Biochemist: The target is a DUF4488 domain-containing protein from Alteromonas.

Its sequence: MKRAFLTVITVSLILSSNYTIAKTLKSTEYEFIGHWSFSKAETIESFENSEMNEEEVHKFSKILKNQEIVISDGLYSVYPSRGNPIRTHFSLITPPDDEGCFVLQFEDTRIPLDIQQNTFCIREGKLLLPALKGAEEVYNRKL

The starting binder: MSKKIEEKVREFVQRNPQFRGAIQAIVENGLIEDLKIFEEILRNSDPESAKIVREIREELEKQ

Folding the sequences together gives this model.
């Protein structure tokens, strides 16, 4: 074990030293693996640079209220605000580039594969999903 | 999910691949009110997608 405590590392530490600790991550796991929760405030801020008006942005954020996304090895799980989770298998076809963007191939057999490739990004520790006209849904890692 | 709803979901995802997960979660959970909101949001910016969402909602309401 590494030294004193903390835990480590808790808490703070991709590069170091701090700790930690997304502690379940291994050195080979991608940063997008994890549990992500919708951020209404940051998503609304993203939409202020879009062509959507304030009322539309508010309505959009209500659909996603309390939505969570869990990305695990090969499984993408959406936990909507109401109802049962929806789980879809995926493969990684483009690993994260210099801007933190990566491409997942979803594998829902009801939909042609060529229309189920999605580009997502990780920037500043946030998961970013494209929405309308350059706006993004913003998710924070849930601890 | 009925075959007709699956076809409309496929059409929607063809036009809006970024919303694949969202539309599937809404439809599979029967969230009619969320479909109404989605239709409203799209009506001005993408009327064809709004029409597809409306058709999905109407078909779900028959069930």
């Amino acid at each position: 074990m590494k030294r004193a405590f903390l835990t480590v590392i808790t808490v703070s530490l991709i590069l170091s030293s701090n700790y930690t600790i997304a502690k379940t991550l291994k050195s080979t796991e991608y940063e997008f693996i994890g549990h992500w929760s919708f951020s209404k405030a940051e998503t609304i801020e993203s939409f202020e640079n879009s062509e959507m008006n304030e009322e539309e942005v508010h309505k959009f954020s209500k659909i996603l209220k309390n939505q969570e996304i869990v990305i695990s090895d090969g499984l993408y799980s959406v936990y909507p605000s109401r109802g049962n989770p929806i789980r879809t298998h995926f493969s990684l076809i483009t690993p994260p580039d210099d801007e933190g963007c990566f491409v997942l191939q979803f594998e829902d057999t009801r939909i042609p594969l060529d229309i189920q490739q999605n580009t997502f990004c990780i920037r500043e520790g946030k998961l970013l999903l494209p929405a309308l006209k350059g706006a993004e849904e913003v998710y924070n890692r849930k601890l | 999910m009925s075959k007709k709803i699956e076809e409309k979901v496929r059409e929607f995802v063809q036009r809006n691949p970024q919303f694949r997960g969202a539309i599937q979660a809404i439809v599979e959970n029967g969230l009619i009110e969320d479909l109404k909101i989605f239709e409203e949001i799209l009506r001005n910016s993408d009327p064809e997608s709004a029409k597809i969402v409306r058709e999905i909602r109407e078909e779900l309401e028959k069930q």

Structural biologist: Every structure and binding effect discussed here is a computed prediction, not a measurement.

Biochemist: With F19L and D34Q, would you call the binder stronger or weaker?

Structural biologist: Neither; it is predicted to be comparable, so the start remains the working design. L19 keeps target L132 but loses F60 and A131, and Q34 gives up a salt bridge to target R82. Binder F38 now reaches F60, perhaps compensating.

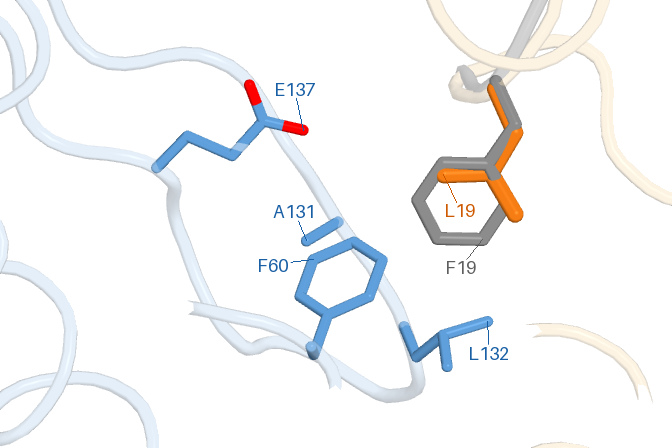
F19L near target F60, A131 and L132, with the old side chain gray, the new one orange and target residues blue. Dashes in these pictures mark polar contacts in a single prediction; a bond that most other predictions lack is treated as absent in the text.

Biochemist: Do M1G, Q18N and I41E make it less sticky?

Structural biologist: Yes, far less in the prediction, so we discard them. No reliable bound structure emerges. Binder I41 lay against target K59 and F60, where a carboxylate may suit the aromatic ring poorly, but the other edits could also contribute.

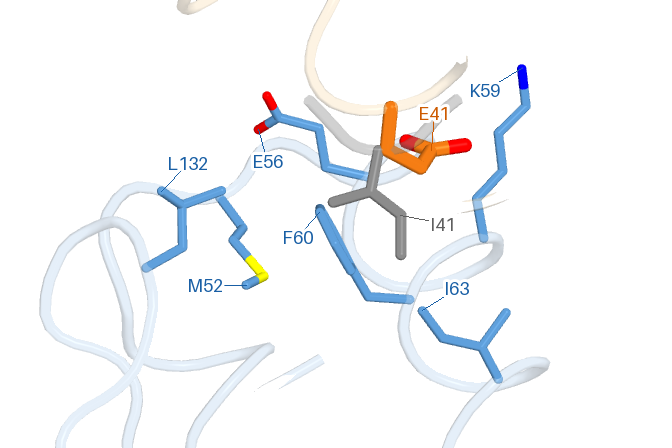
I41E near target K59, F60 and I63.

Biochemist: With V13L, R43K and S45F, does it hold on any differently?

Structural biologist: Yes, it is predicted to hold better, and this becomes the working design. Serine 45 only grazed target K133, whereas phenylalanine rests against E51, M52, E56 and K133. That added surface plausibly helps, though it isn't tested alone. L13 keeps target I111 but loses I115, and position 43 makes no lasting contact either way.

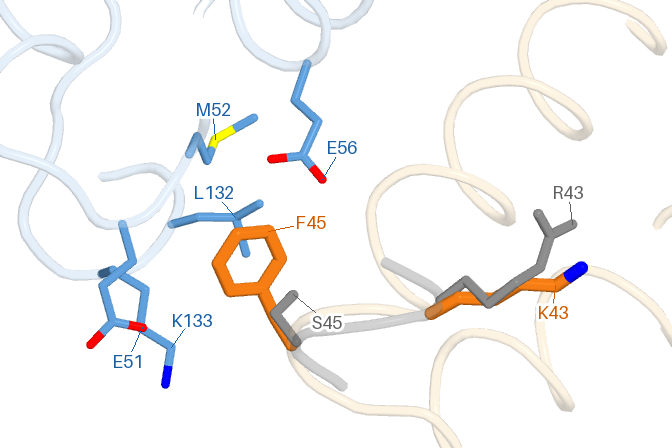
S45F and R43K, with target E51, M52, E56 and K133.

Biochemist: Would R20Y, N29I and F45N give a stronger or weaker binder?

Structural biologist: Much weaker, as modelled, so we leave them. Y20 loses the hydrogen bond to target T88 and the contact with F106. I29 lacks the amide to bond with target N84's backbone. N45 trades broad packing for a hydrogen bond to target E56.

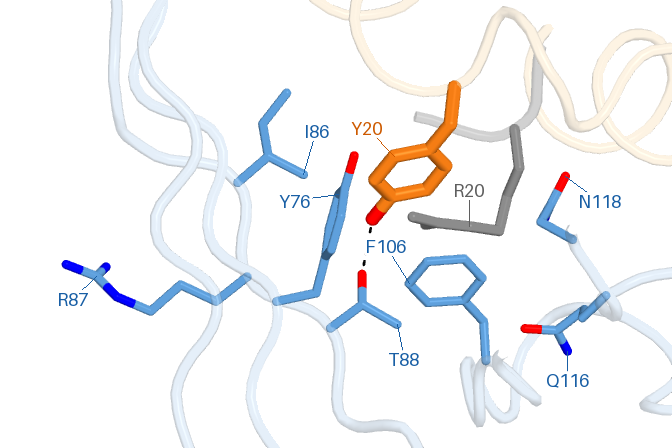
R20Y near target Y76, T88 and F106.

Biochemist: Is the A22G, I37S mutant less sticky?

Structural biologist: No, it is predicted to be stickier, and it becomes the working design. S37 keeps target I63 but loses K59, while neither residue at 22 makes steady contact. The contacts don't explain the gain.

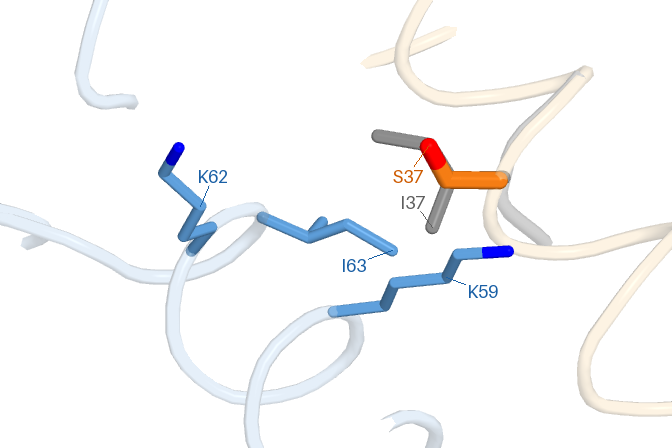
I37S near target K59, K62 and I63.

Biochemist: Do Q18E, L31T and S37I change its hold?

Structural biologist: Yes, the computed hold is far poorer, so none is kept. E18 loses glutamine's hydrogen bond to target A131's backbone, T31 still meets target R82, and I37 regains target K59. Binder R20 also loses its bond to target T88. No single cause is clear.

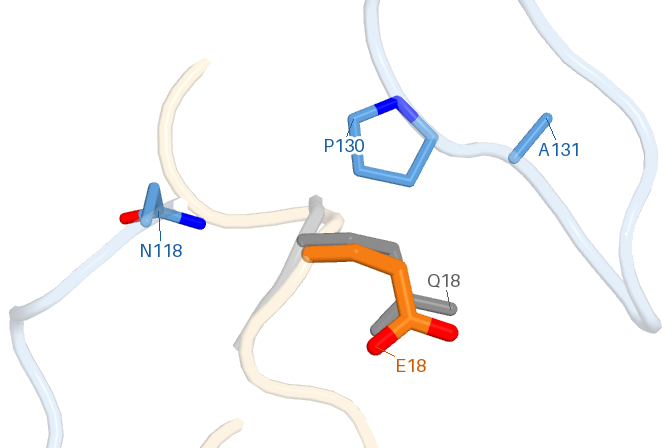
Q18E near target N118, P130 and A131.

Biochemist: And Q18E and L31T with F38L: stronger or weaker?

Structural biologist: Stronger, by prediction; this is now the working design. E18 and L38 only brush the target, and T31 stays against target R82. Nearby contacts rearrange, with binder Q14 reaching target P112 and binder P17 reaching target I115. Since the previous mutant shared Q18E and L31T, the difference lies in keeping S37, adding L38, or both.

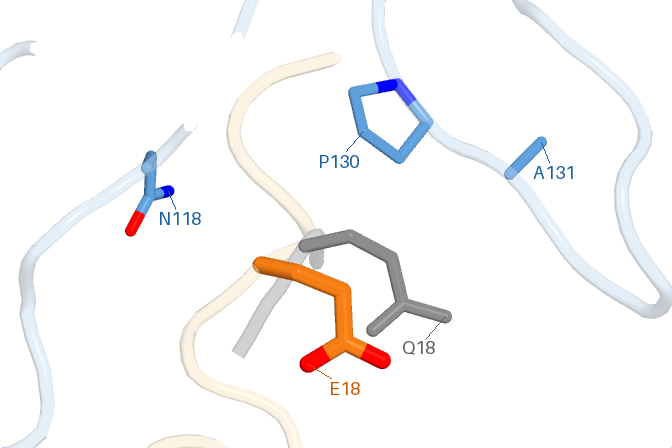
Q18E beside target N118, P130 and A131.

Biochemist: Does stickiness fall with E28M, G30E and D34I?

Structural biologist: Yes, sharply in the model, so they are dropped. M28 and I34 keep their packing but forfeit salt bridges to target R110 and K65, respectively, while E30 finds no partner. Leaving those positive groups unpaired may be costly.

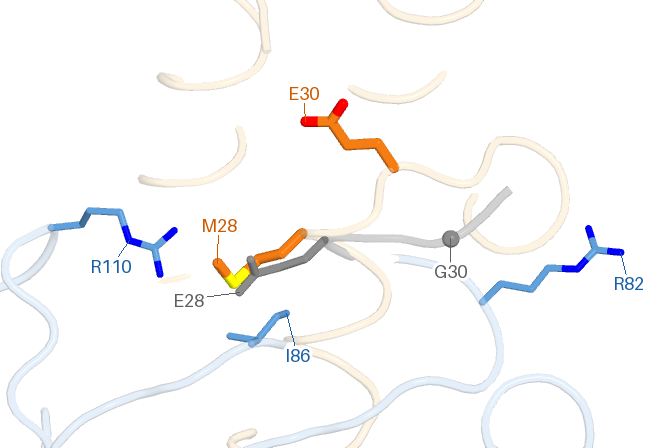
E28M and G30E, with target R82, I86 and R110.

Biochemist: If we swap in N29T, T31E and F45L, is the hold different?

Structural biologist: Yes, it is predicted to loosen greatly, and we keep none. E31 gains a salt bridge to target R82, but T29 loses asparagine's contacts along the target's R82 to N84 loop. L45 loses target L132, which F45 had come to touch, and the binder shifts position.

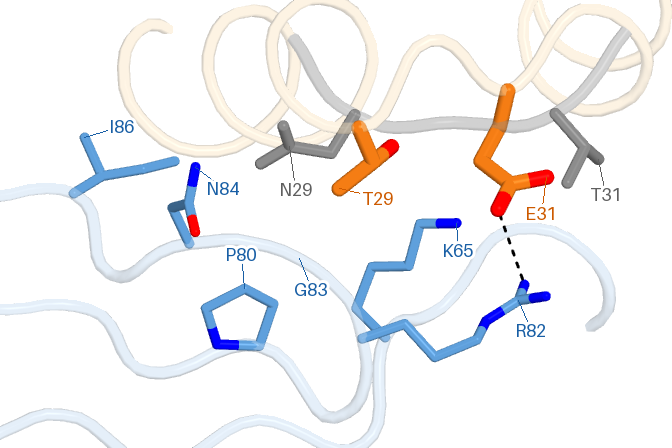
N29T and T31E, with target R82, G83 and N84.

Biochemist: Would you expect I23L with Q24S to be stronger or weaker?

Structural biologist: Weaker, the prediction says, so the working design stands. L23 keeps target F60 and L132 but loses A131 and a backbone hydrogen bond to E137. The shorter S24 no longer reaches target I86. Either loss could matter.

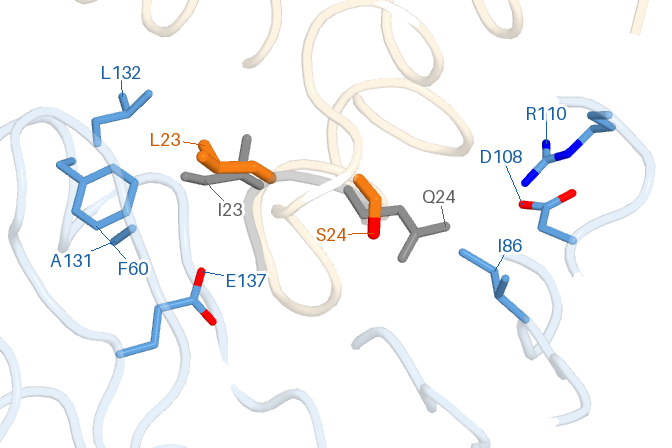
I23L and Q24S, with target F60, I86, A131 and E137.

Biochemist: Are we any less sticky with L13V and F45W?

Structural biologist: No, predicted stickiness is about equal, and we don't adopt them. V13 still meets target I111, and W45 covers target L132 and K133 as phenylalanine did. Either aromatic ring seems to fit.

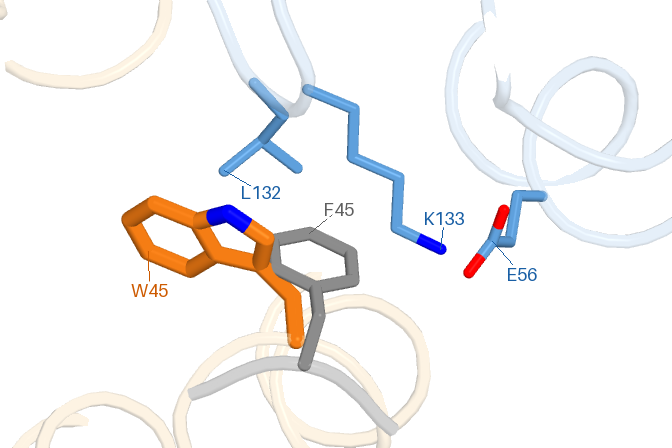
F45W near target E56, L132 and K133.

Biochemist: Does the grip change with G21T and I23L?

Structural biologist: Yes, the modelled grip is much worse, so both go. L23 again loses target A131 and E137, though it reaches L64. Glycine 21 sat close to target strands including V78 and L129. With threonine there, binder R20 loses target Y76 and F120, suggesting that a side chain crowds this loop.

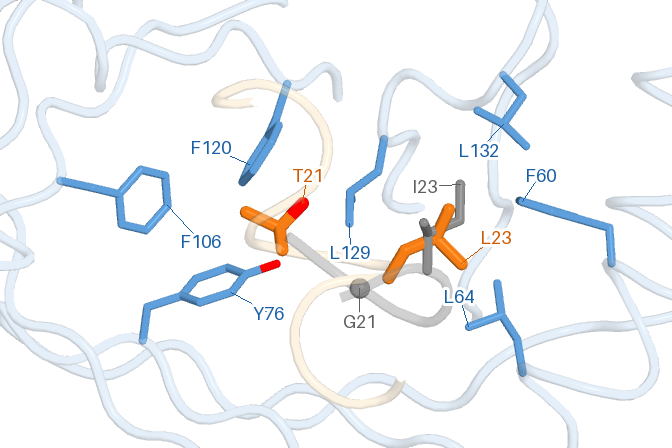
G21T and I23L, with target F60, Y76, F120 and L129.

Biochemist: Stronger or weaker with I26L, E28F and D34S?

Structural biologist: Far weaker in the prediction, so they are set aside. There is no trustworthy bound structure to inspect. Binder I26 and D34 lay against target I63, and the edits remove the acids that paired with target R110 and K65, which may again matter.

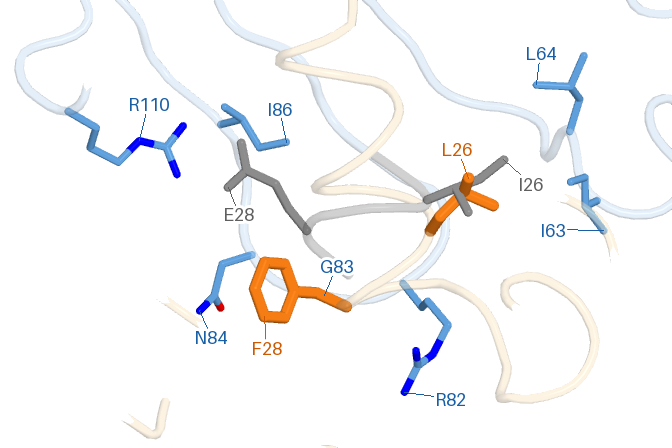
E28F and I26L laid onto the earlier design's pose, with target I63, I86 and R110.

Biochemist: Would A25L and D34E cost any stickiness?

Structural biologist: No, it is computed to be much the same, and the working design stays. E34 preserves the salt bridge to target K65. L25 reaches target Q67, V78, P80 and I86, where alanine made little contact, but binder N29 and T31 lose contacts with target R82, possibly cancelling the benefit.

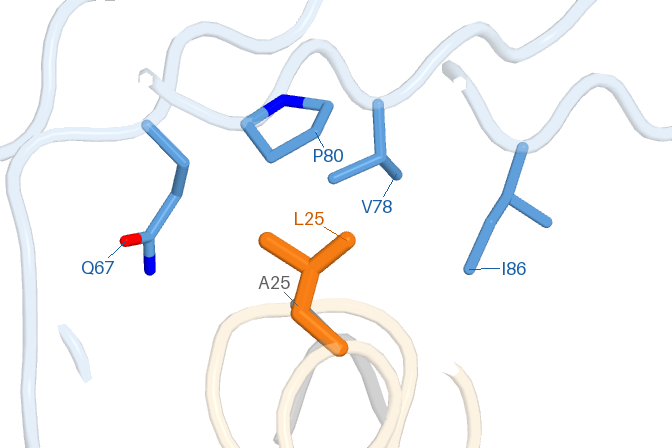
A25L among target Q67, V78, P80 and I86.

Biochemist: With E18A, R20M and F45Q, does it hold differently?

Structural biologist: Yes, far more weakly by prediction, so we pass on them. Binder R20 had packed against target Y76, F106 and F120, formed a salt bridge with D108 and bonded to Q116. Methionine only rests on F106 and Q116, lacking the charged tip. A18 touches target P130 and Q45 bonds to target E56 and K133, but the binder shifts.

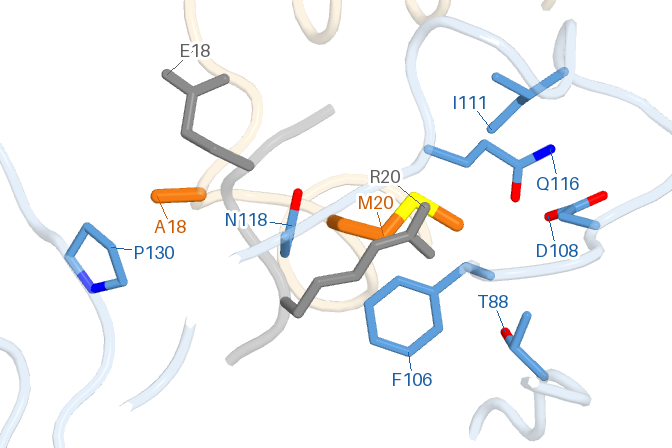
R20M and E18A, with target F106, D108, Q116 and P130.

Biochemist: Do G21R, N29G and F45I make it stronger or weaker?

Structural biologist: Much weaker, as computed, and none is retained. R21 takes over target Y76 and F106, which binder R20 loses, so the arginines apparently compete. G29 keeps just a backbone bond to target N84, and I45 exchanges target L132 for M52.

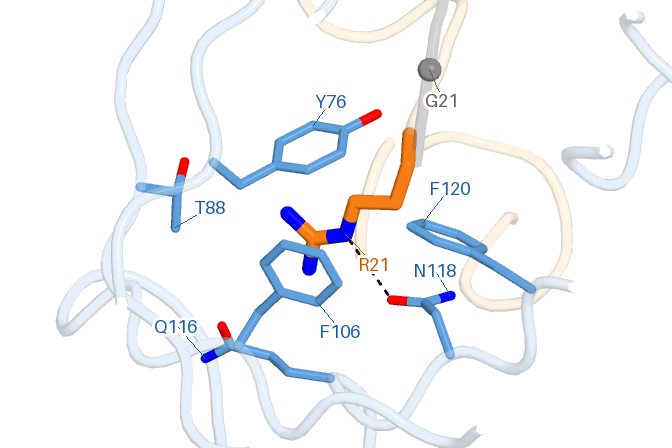
G21R with target Y76, F106, N118 and F120, the old binder laid onto the new pose.

Biochemist: Is it less sticky with Q14G and E18Y?

Structural biologist: No, about equally sticky in the prediction, so we keep the working design. G14 gives up most of glutamine's packing on target I111, P112 and I115, and Y18 skims target N118 and P130, as glutamate did. Neither position seems demanding.

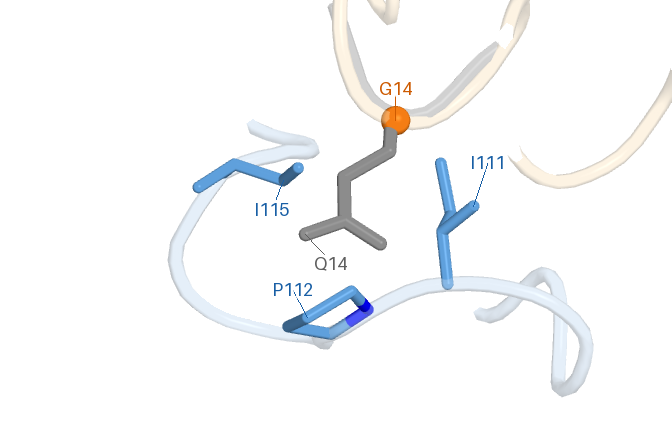
Q14G near target I111, P112 and I115.

Biochemist: Which design comes out best overall?

Structural biologist: The one carrying V13L, Q18E, A22G, L31T, I37S, F38L, R43K and S45F. It is predicted to bind far better than the start, with a confidently modelled interface.

Its sequence: MSKKIEEKVREFLQRNPEFRGGIQAIVENGTIEDLKSLEEILKNFDPESAKIVREIREELEKQ

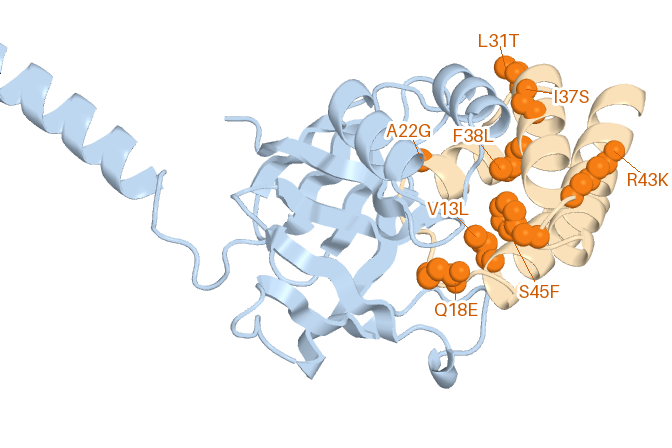
The final complex, with the target pale blue, the binder pale orange and side chains changed from the start as orange spheres.

Biochemist: What does this target want from a binder?

Structural biologist: Because the edits came in groups, each preference is an inference. The predictions favor arginine at binder position 20, lying against target Y76, F106 and F120 and pairing with D108, with glycine beside it at 21. They favor isoleucines at 23 and 41 against target F60, and an aromatic ring at 45 against target L132 and K133.

On the polar side, they favor asparagine at 29 for the target's R82 to N84 loop, glutamate at 28 for target R110, and either acid at 34 for target K65. Binder positions 13, 14, 18 and 25 appear more forgiving.

The predictions argue against replacing R20 or N29, adding a side chain at 21, putting leucine at 23, charging 41, making 45 non-aromatic, or removing both acids at 28 and 34. Extra contacts alone are a poor guide, since new ones can come at the expense of those already there.